The target was a MarR-family DNA-binding transcriptional regulator from Micromonosporaceae.

Here is its sequence: MRGQALFAFVRFWSRRWTGAETQRGRDVMVVEAVHALSGRSRPTSINDVARELGLDQSGVSRMVTRAEQQGFVVRRAAGRIGAASVITNTDAGEELLRQAHAWQDEVLRALTADWPAEDVESLMTLMERLVRAQSGEAGQTQ

And here is the starting minibinder: ETVEEFREELEGLSDDDLFDVFVNAWVISKEEAKQSPPGSDATLLYERIAEVHDSGRGSNEEYIELILELYEMDQAQ

Here is the predicted structure of the unmutated complex.
Amino acid sequence: MRGQALFAFVRFWSRRWTGAETQRGRDVMVVEAVHALSGRSRPTSINDVARELGLDQSGVSRMVTRAEQQGFVVRRAAGRIGAASVITNTDAGEELLRQAHAWQDEVLRALTADWPAEDVESLMTLMERLVRAQSGEAGQTQ
Amino acid sequence: ETVEEFREELEGLSDDDLFDVFVNAWVISKEEAKQSPPGSDATLLYERIAEVHDSGRGSNEEYIELILELYEMDQAQ
Repeated sequence: MRGQALFAFVRFWSRRWTGAETQRGRDVMVVEAVHALSGRSRPTSINDVARELGLDQSGVSRMVTRAEQQGFVVRRAAGRIGAASVITNTDAGEELLRQAHAWQDEVLRALTADWPAEDVESLMTLMERLVRAQSGEAGQTQ
Repeated sequence: ETVEEFREELEGLSDDDLFDVFVNAWVISKEEAKQSPPGSDATLLYERIAEVHDSGRGSNEEYIELILELYEMDQAQ
């Protein structure tokens, strides 16, 4: 079993998209979570975003506040005290996400530039399968 | 609904659900403070709510009390 190769890859690249010194990486994390959740029939709350990211709620609320200050999301009050606020992406947030995805595609292309195309396709298919296995389990972190 | 009934509702929420309600109260208080003079009850309450929110260290008891203060202020308006 060569699981350490997977986690070496993750360790190297996680800091490049979510680096501690760049606010933009944290904004991308928020916008991507909200985008992923927007396909559901119910509104997206802070709990939903925190669950999606596997991070604590108060930290996520501050991340959402920063993304809102940058114009990437809006947080609307429910009109009744006792309800949950609702988070949605702005057009600027969706554009930020498209730009982030373009950067990720370029990284993949550069890393695999001399690979056979079928090997790249196989890798990505298997990675998507791993991601689905992770997301389909009720053991998402709190 | 009475204040006592609302308190019981808040006390019955899970930690996660209570935090969702607290964040909504924070958003509401921010909007009310924007429409109020500096030093007003609305701006002072918003400042207290924001301090707890930004600290990341609020207790459930603090959340409930601040939500109830906003509720009572809204009832008086």

Every structure and outcome I'll describe was computed rather than measured, so take each effect on binding as a prediction.

## Design 1: Along helix 2

Here's the takeaway for V21→E, W26→Y and V27→E in the binder: predicted binding deteriorated. In the starting design, V21 had rested on the target's G82, W26 on its T65 and R75, and V27 on its R75 and A77. The edited binder had no reliable placement, so I can't give you new contacts. Burying charged glutamates where valines had sat may have been costly, but we can't separate the edits. The starting design remained the running best.

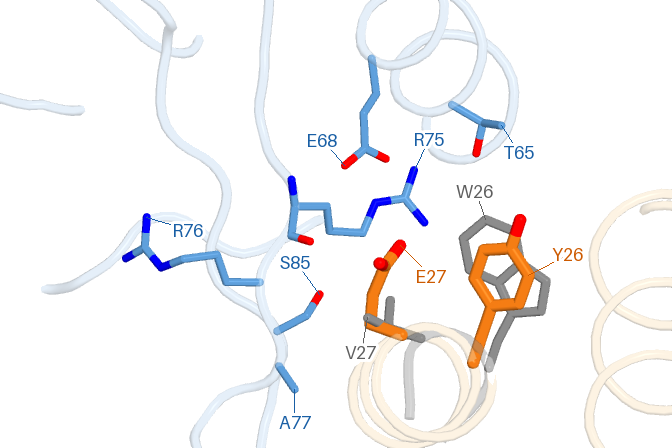
Binder edits V27→E and W26→Y near target T65, R75 and A77, with old side chains gray, new ones orange and target residues blue. Here and below, any dashes link polar atoms that lie close in one sampled model; the text goes by what most predictions agree on, which may be fewer bonds.

## Design 2: Positions 19, 54 and 70

The F19→I, D54→F and L70→K form of the binder was predicted to grip the target less tightly. F19 had nestled among the target's I46, Q57, S58 and S61, while D54 had grazed its R62 and L70 had leaned on its I81. No trustworthy complex emerged. Losing the aromatic ring, or putting a charge beside an isoleucine, could have been responsible. None of these edits carried forward.

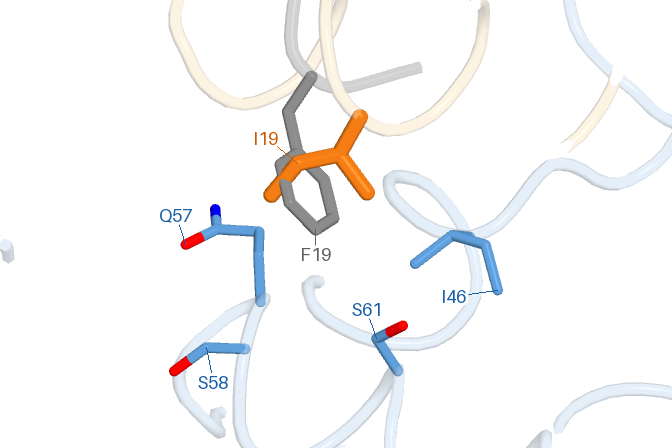
Binder edit F19→I with target I46, Q57, S58 and S61.

## Design 3: Facing the target's loop

Binding-wise, the N24→Q, I28→K and D74→A variant was predicted to be severely impaired, and it was dropped. Consider the binder's N24, on helix 2: it had hydrogen-bonded to the backbone of A78, R80 and A83 in a target loop. Binder I28 and D74 had both lain against I81 in that loop. The new arrangement was uncertain, but hydrogen bonds depend on geometry, and glutamine's extra carbon may have disturbed the fit.

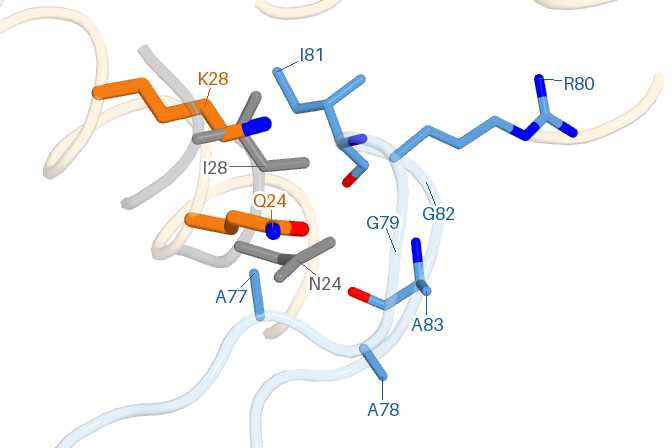
Binder edits N24→Q and I28→K along target residues A77 through A83.

## Design 4: Positions 13, 21 and 74

Carrying L13→M, V21→A and D74→K, the binder formed a predicted interaction stronger than that of the running best. A21 kept valine's contact with target G82, and K74 kept aspartate's with target I81. M13, in a binder loop, brushed G82, where leucine had made no lasting contact. Meanwhile, binder E9 gained a salt bridge to target R80. Perhaps the smaller alanine let the target's loop settle closer, though no edit was tested alone. This became the running best.

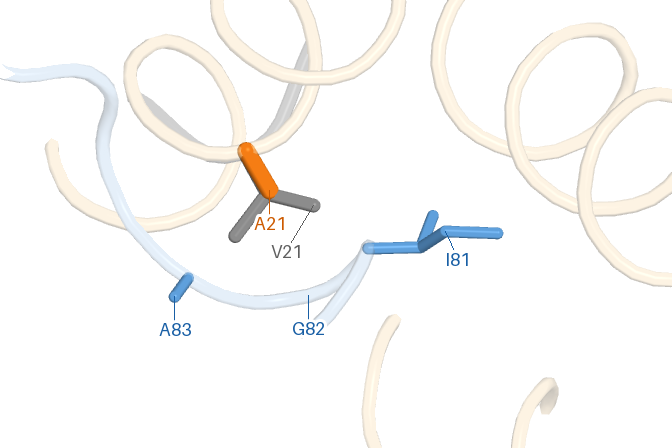
Binder edit V21→A beside target I81, G82 and A83.

## Design 5: Positions 21, 54 and 74

The A21→D, D54→F and K74→L substitutions sharply reduced predicted affinity for the target. The old residues had met target G82, R62 (only faintly) and I81, respectively, and their replacements couldn't be located with confidence. Glycine has no side chain, so position 21 had been facing backbone. An aspartate there might have given up its water with no positive partner in return. The running best stood.

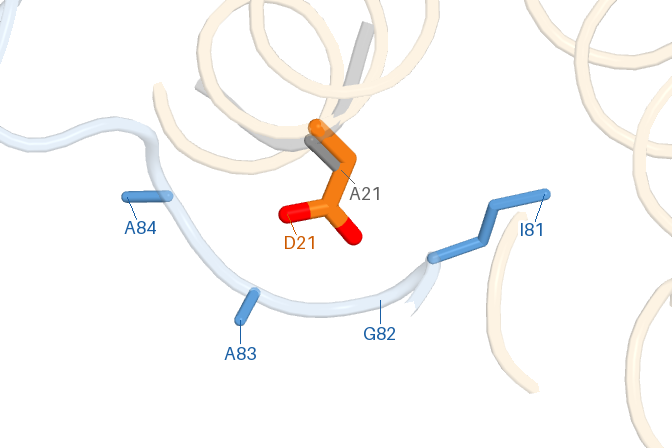
Binder edit A21→D beside target I81, G82, A83 and A84.

## Design 6: Positions 15 and 62

Here's the takeaway for D15→S and E62→D: predicted binding improved. On the binder's helix 2, D15 had skimmed target Q57, whereas S15 made no consistent contact in this model. Position 62, on helix 4, had none before or after. The contacts don't explain this gain, but both edits joined the running best.

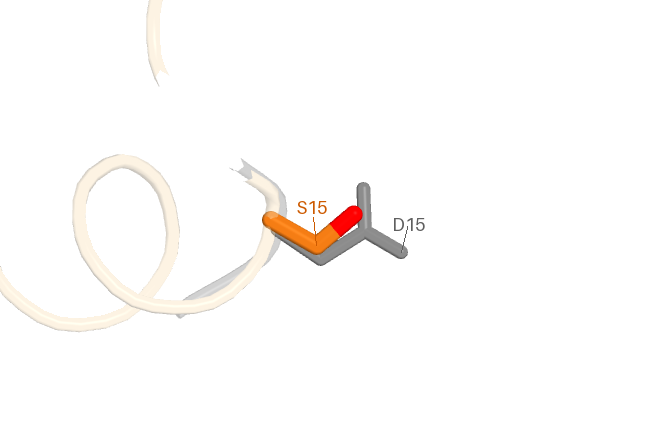
Binder edit D15→S, with no target residue close enough to draw.

## Design 7: Helices 3 and 4

The E51→A and I67→V form of the binder was expected to grip the target about as tightly as the running best. Neither residue at 51 engaged the target steadily, and valine at 67 only grazed target I81, as isoleucine had. Apparently little depended on that charge or that extra carbon. Neither edit was kept.

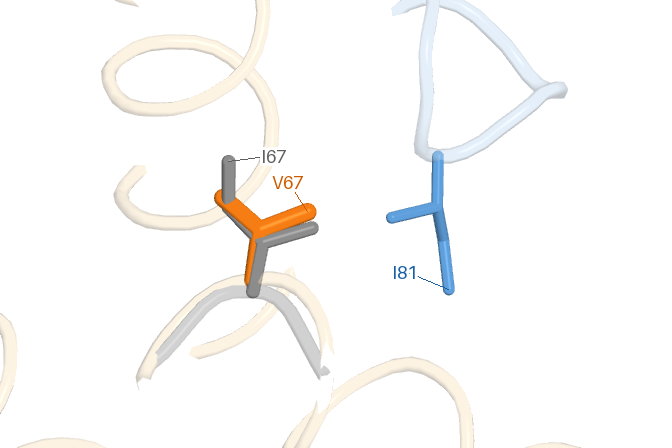
Binder edit I67→V near target I81.

## Design 8: Positions 23 and 28

Binding-wise, the V23→L and I28→W variant was badly impaired in the prediction. V23 had touched target I46 and R75, but leucine kept only I46. Tryptophan spread across the target's loop from A77 through I81, where I28 had met just I81. Yet binder D16 lost its packing on target N47, and binder F19 came off target I46. The added bulk may have shifted helix 2, buying contact in one place at the expense of another. Both edits were discarded.

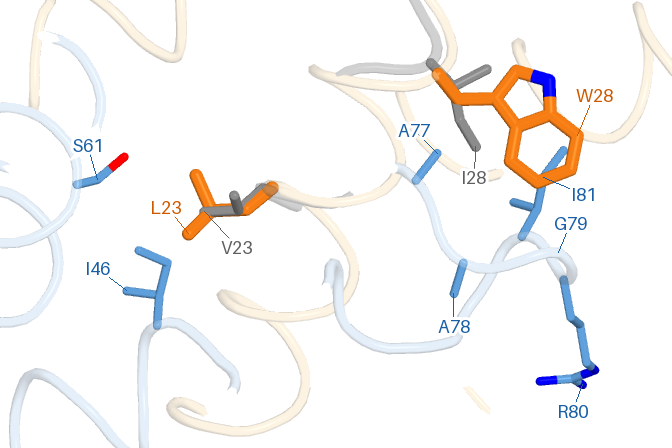
Binder edits I28→W and V23→L with target I46, S61 and A77 through I81.

## Design 9: Positions 24 and 54

Carrying N24→Y and D54→S, the binder formed a far weaker predicted interaction than the running best, which stayed in place. No dependable bound structure emerged. D54 had hardly reached target R62, while N24 had been hydrogen-bonded into the target's loop. My suspicion falls on the tyrosine, whose large ring could scarcely have mimicked a small amide, though the pairing leaves that unproven.

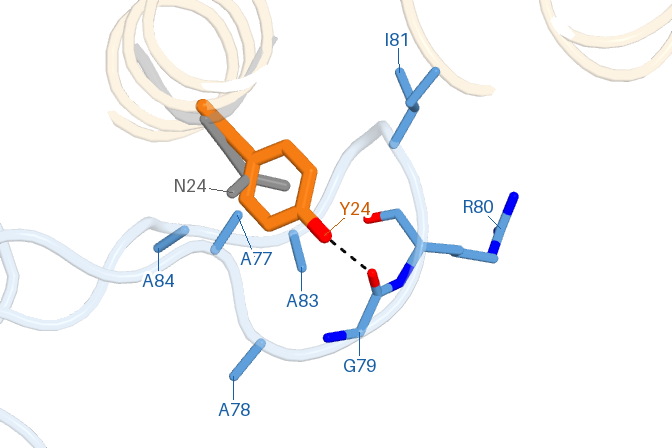
Binder edit N24→Y near target A78, R80, I81 and A83.

## Design 10: Helices 1 and 2

The E9→D, A21→L and N24→T substitutions greatly reduced computed affinity and were set aside. The old residues had all engaged the target's loop: E9 through its salt bridge to R80, A21 against G82, and N24 through hydrogen bonds to the backbone. With the new placement unresolved, I can only suggest that aspartate and threonine fell short of their partners, or that leucine crowded the loop.

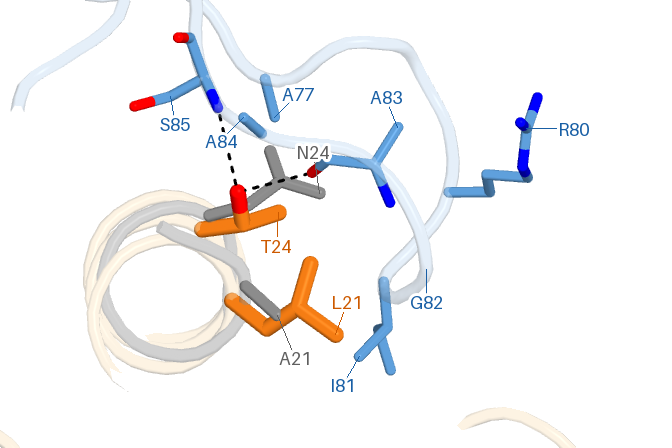
Binder edits N24→T and A21→L with target A77 and R80 through S85.

## Design 11: Positions 19 and 55

Here's the takeaway for F19→W and S55→Q: modeled binding deteriorated steeply. Tryptophan still lay against the target's Q57, S58 and S61, but it lost phenylalanine's contact with target I46. Position 55 merely brushed target R62 either way. That suggests the larger ring fitted poorly and missed a useful hydrophobic partner. The running best was unchanged.

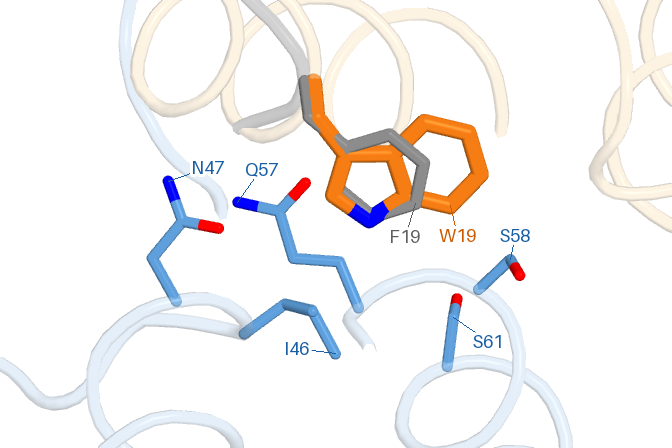
Binder edit F19→W with target I46, N47, Q57, S58 and S61.

## Design 12: Positions 1, 26 and 65

The E1→M, W26→L and E65→Q form of the binder was predicted to grip the target more tightly. M1 gave up a salt bridge that E1 had made with target R80. L26 only skimmed target R75, where tryptophan had packed, and position 65 remained without a steady partner. Binder V23 also left target R75, while binder H53 gained contact with target R62. The binder may have reseated slightly, but these contacts, mostly losses, offer no clear explanation. All three edits entered the running best.

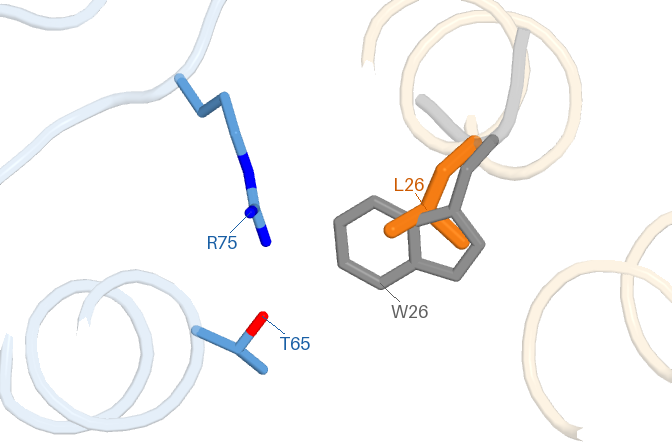
Binder edit W26→L near target T65 and R75.

## Design 13: Helices 1 and 4

Binding-wise, the F6→L and L70→I variant was predicted to be essentially unchanged. Both positions still touched target I81, although L6 lost phenylalanine's contact with target G82. Elsewhere, binder D16 moved its packing from target N47 to Q57, binder V23 regained target R75, and binder K74 left I81. That isoleucine seemed to accept these alternative hydrophobic partners, but the edits weren't retained.

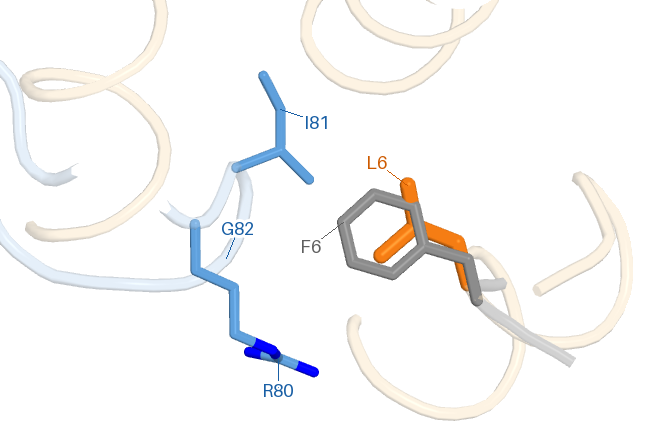
Binder edit F6→L beside target R80, I81 and G82.

## Design 14: Positions 19, 21 and 71

Carrying F19→A, A21→I and Y71→F, the binder formed a much weaker modeled interaction than the running best. Alanine at 19 kept only target Q57, losing I46, S58 and S61. I21 reached target A83 as well as G82, and F71 stayed on target I81. The binder's E9, D16 and H53 also lost contacts with target R80, N47 and R62, respectively. A hollow at 19 and crowding at 21 were both plausible causes. The design went no further.

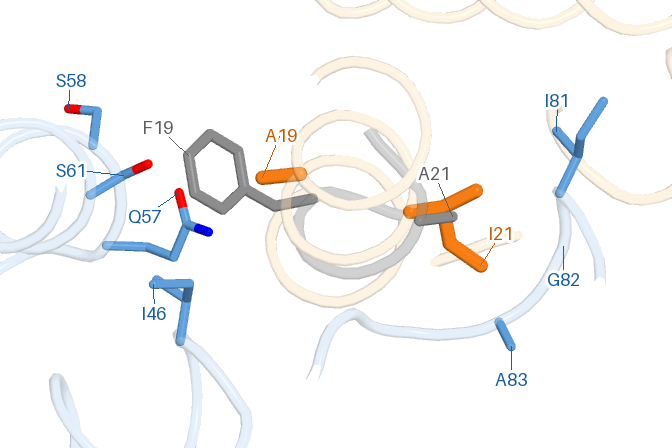
Binder edits F19→A and A21→I with target I46, Q57, S58, S61, G82 and A83.

## Design 15: Positions 24 and 56

The N24→Q and G56→Y substitutions cut predicted affinity drastically, and neither was adopted. Glutamine still hydrogen-bonded to the backbone of target A78 and R80, but traded the bond to A83 for one to G82. Tyrosine, in a binder loop, pressed on target S58 and R62, which glycine had only grazed. Meanwhile, binder D16 and H53 lost their packing on target N47 and R62. Accommodating the longer side chains may have strained the wider interface.

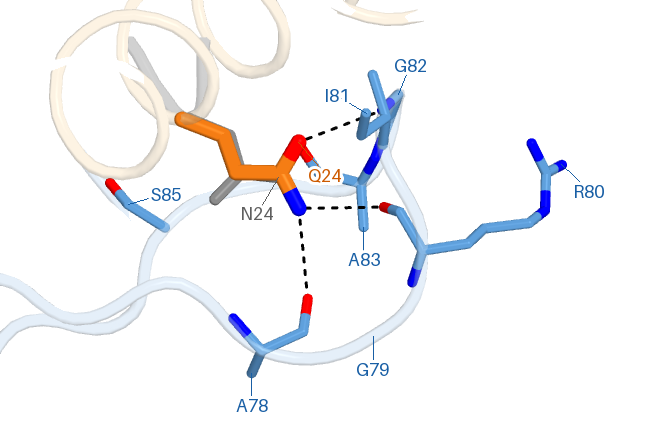
Binder edit N24→Q along target A78 through A83 and S85.

## Design 16: Positions 6, 15 and 56

Here's the takeaway for F6→I, S15→Y and G56→N: expected binding deteriorated. N56 gained a hydrogen bond to target S58 and rested on R62, while Y15, like serine, hardly met target Q57. But I6 lost phenylalanine's hold on target I81 and G82. Binder I28 and K74 also left I81, although binder M13 settled onto G82. Uncovering I81 may have outweighed the gains, and the running best stayed.

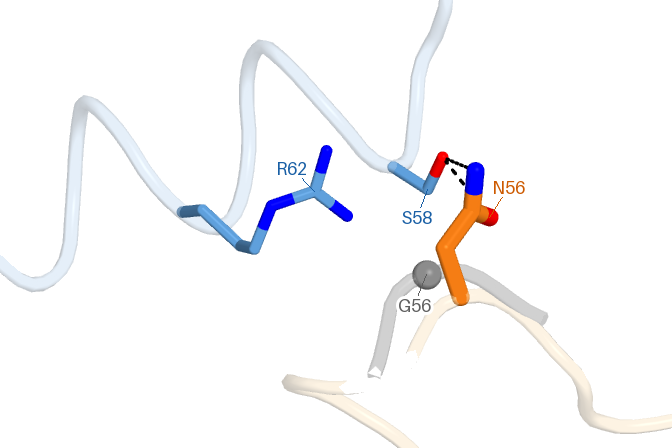
Binder edit G56→N beside target S58 and R62.

## Design 17: Neighbors on helix 2

The F19→T and D20→T form of the binder was predicted to grip the target far less tightly. D20 had hydrogen-bonded to target S45 and N47, including N47's backbone, and F19 had spanned target I46 and the helix bearing Q57. The variant found no convincing placement. Threonine offers neither a carboxylate nor a broad ring, so either loss could have mattered. Both edits were left behind.

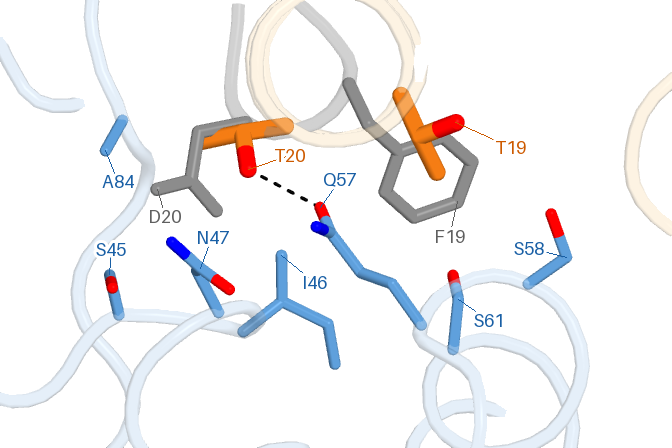
Binder edits D20→T and F19→T with target S45, I46, N47, Q57, S58 and S61.

## Design 18: Positions 31 and 70

Binding-wise, the E31→D and L70→H variant was computed to be impaired, and it wasn't kept. D31 lost glutamate's faint touch on target A77. H70 still met target I81, but a polar ring may have suited it less well than leucine. Binder F6 and D16 lost packing on target G82 and N47, although binder V23 regained target R75.

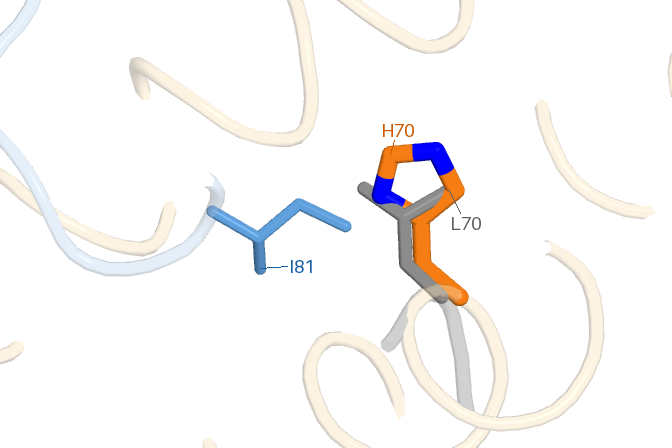
Binder edit L70→H beside target I81.

## What the predictions favored

The overall best was design 12, with a confidently modeled interface and far better predicted binding than the start. It carried E1→M, L13→M, D15→S, V21→A, W26→L, E62→D, E65→Q and D74→K.

Here is its sequence: MTVEEFREELEGMSSDDLFDAFVNALVISKEEAKQSPPGSDATLLYERIAEVHDSGRGSNEDYIQLILELYEMKQAQ

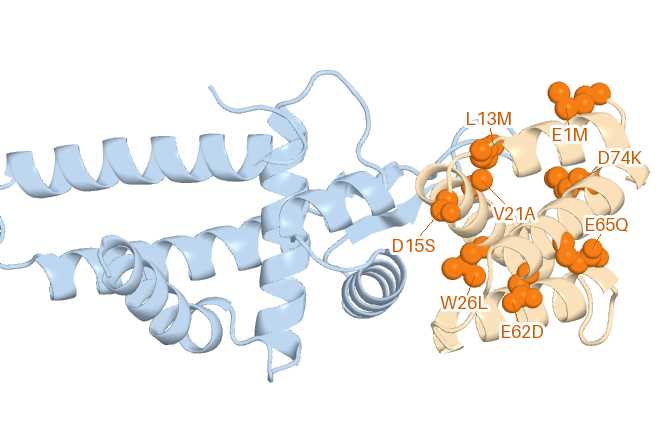
The whole final complex, with the target pale blue, the binder pale orange and side chains that differ from the start as orange spheres.

So what did this target want? The edits came in groups, so these lessons are inferences. The predictions favored an interface centered on the binder's helix 2. They favored phenylalanine at 19 against target I46, Q57, S58 and S61, and aspartate at 20 bonding to target S45 and N47. Facing the target's loop, they favored a small alanine at 21 against G82 and asparagine at 24 bonding to the backbone.

Around that center, they favored largely hydrophobic cover for target I81 from binder positions 6, 28, 70 and 71, with binder E9 pairing with target R80 and binder H53 meeting target S61 and R62.

To follow those predictions, avoid replacing the binder's F19, D20 or N24, adding charge or bulk at 21, enlarging 23 and 28 together, or putting a polar side chain at 70.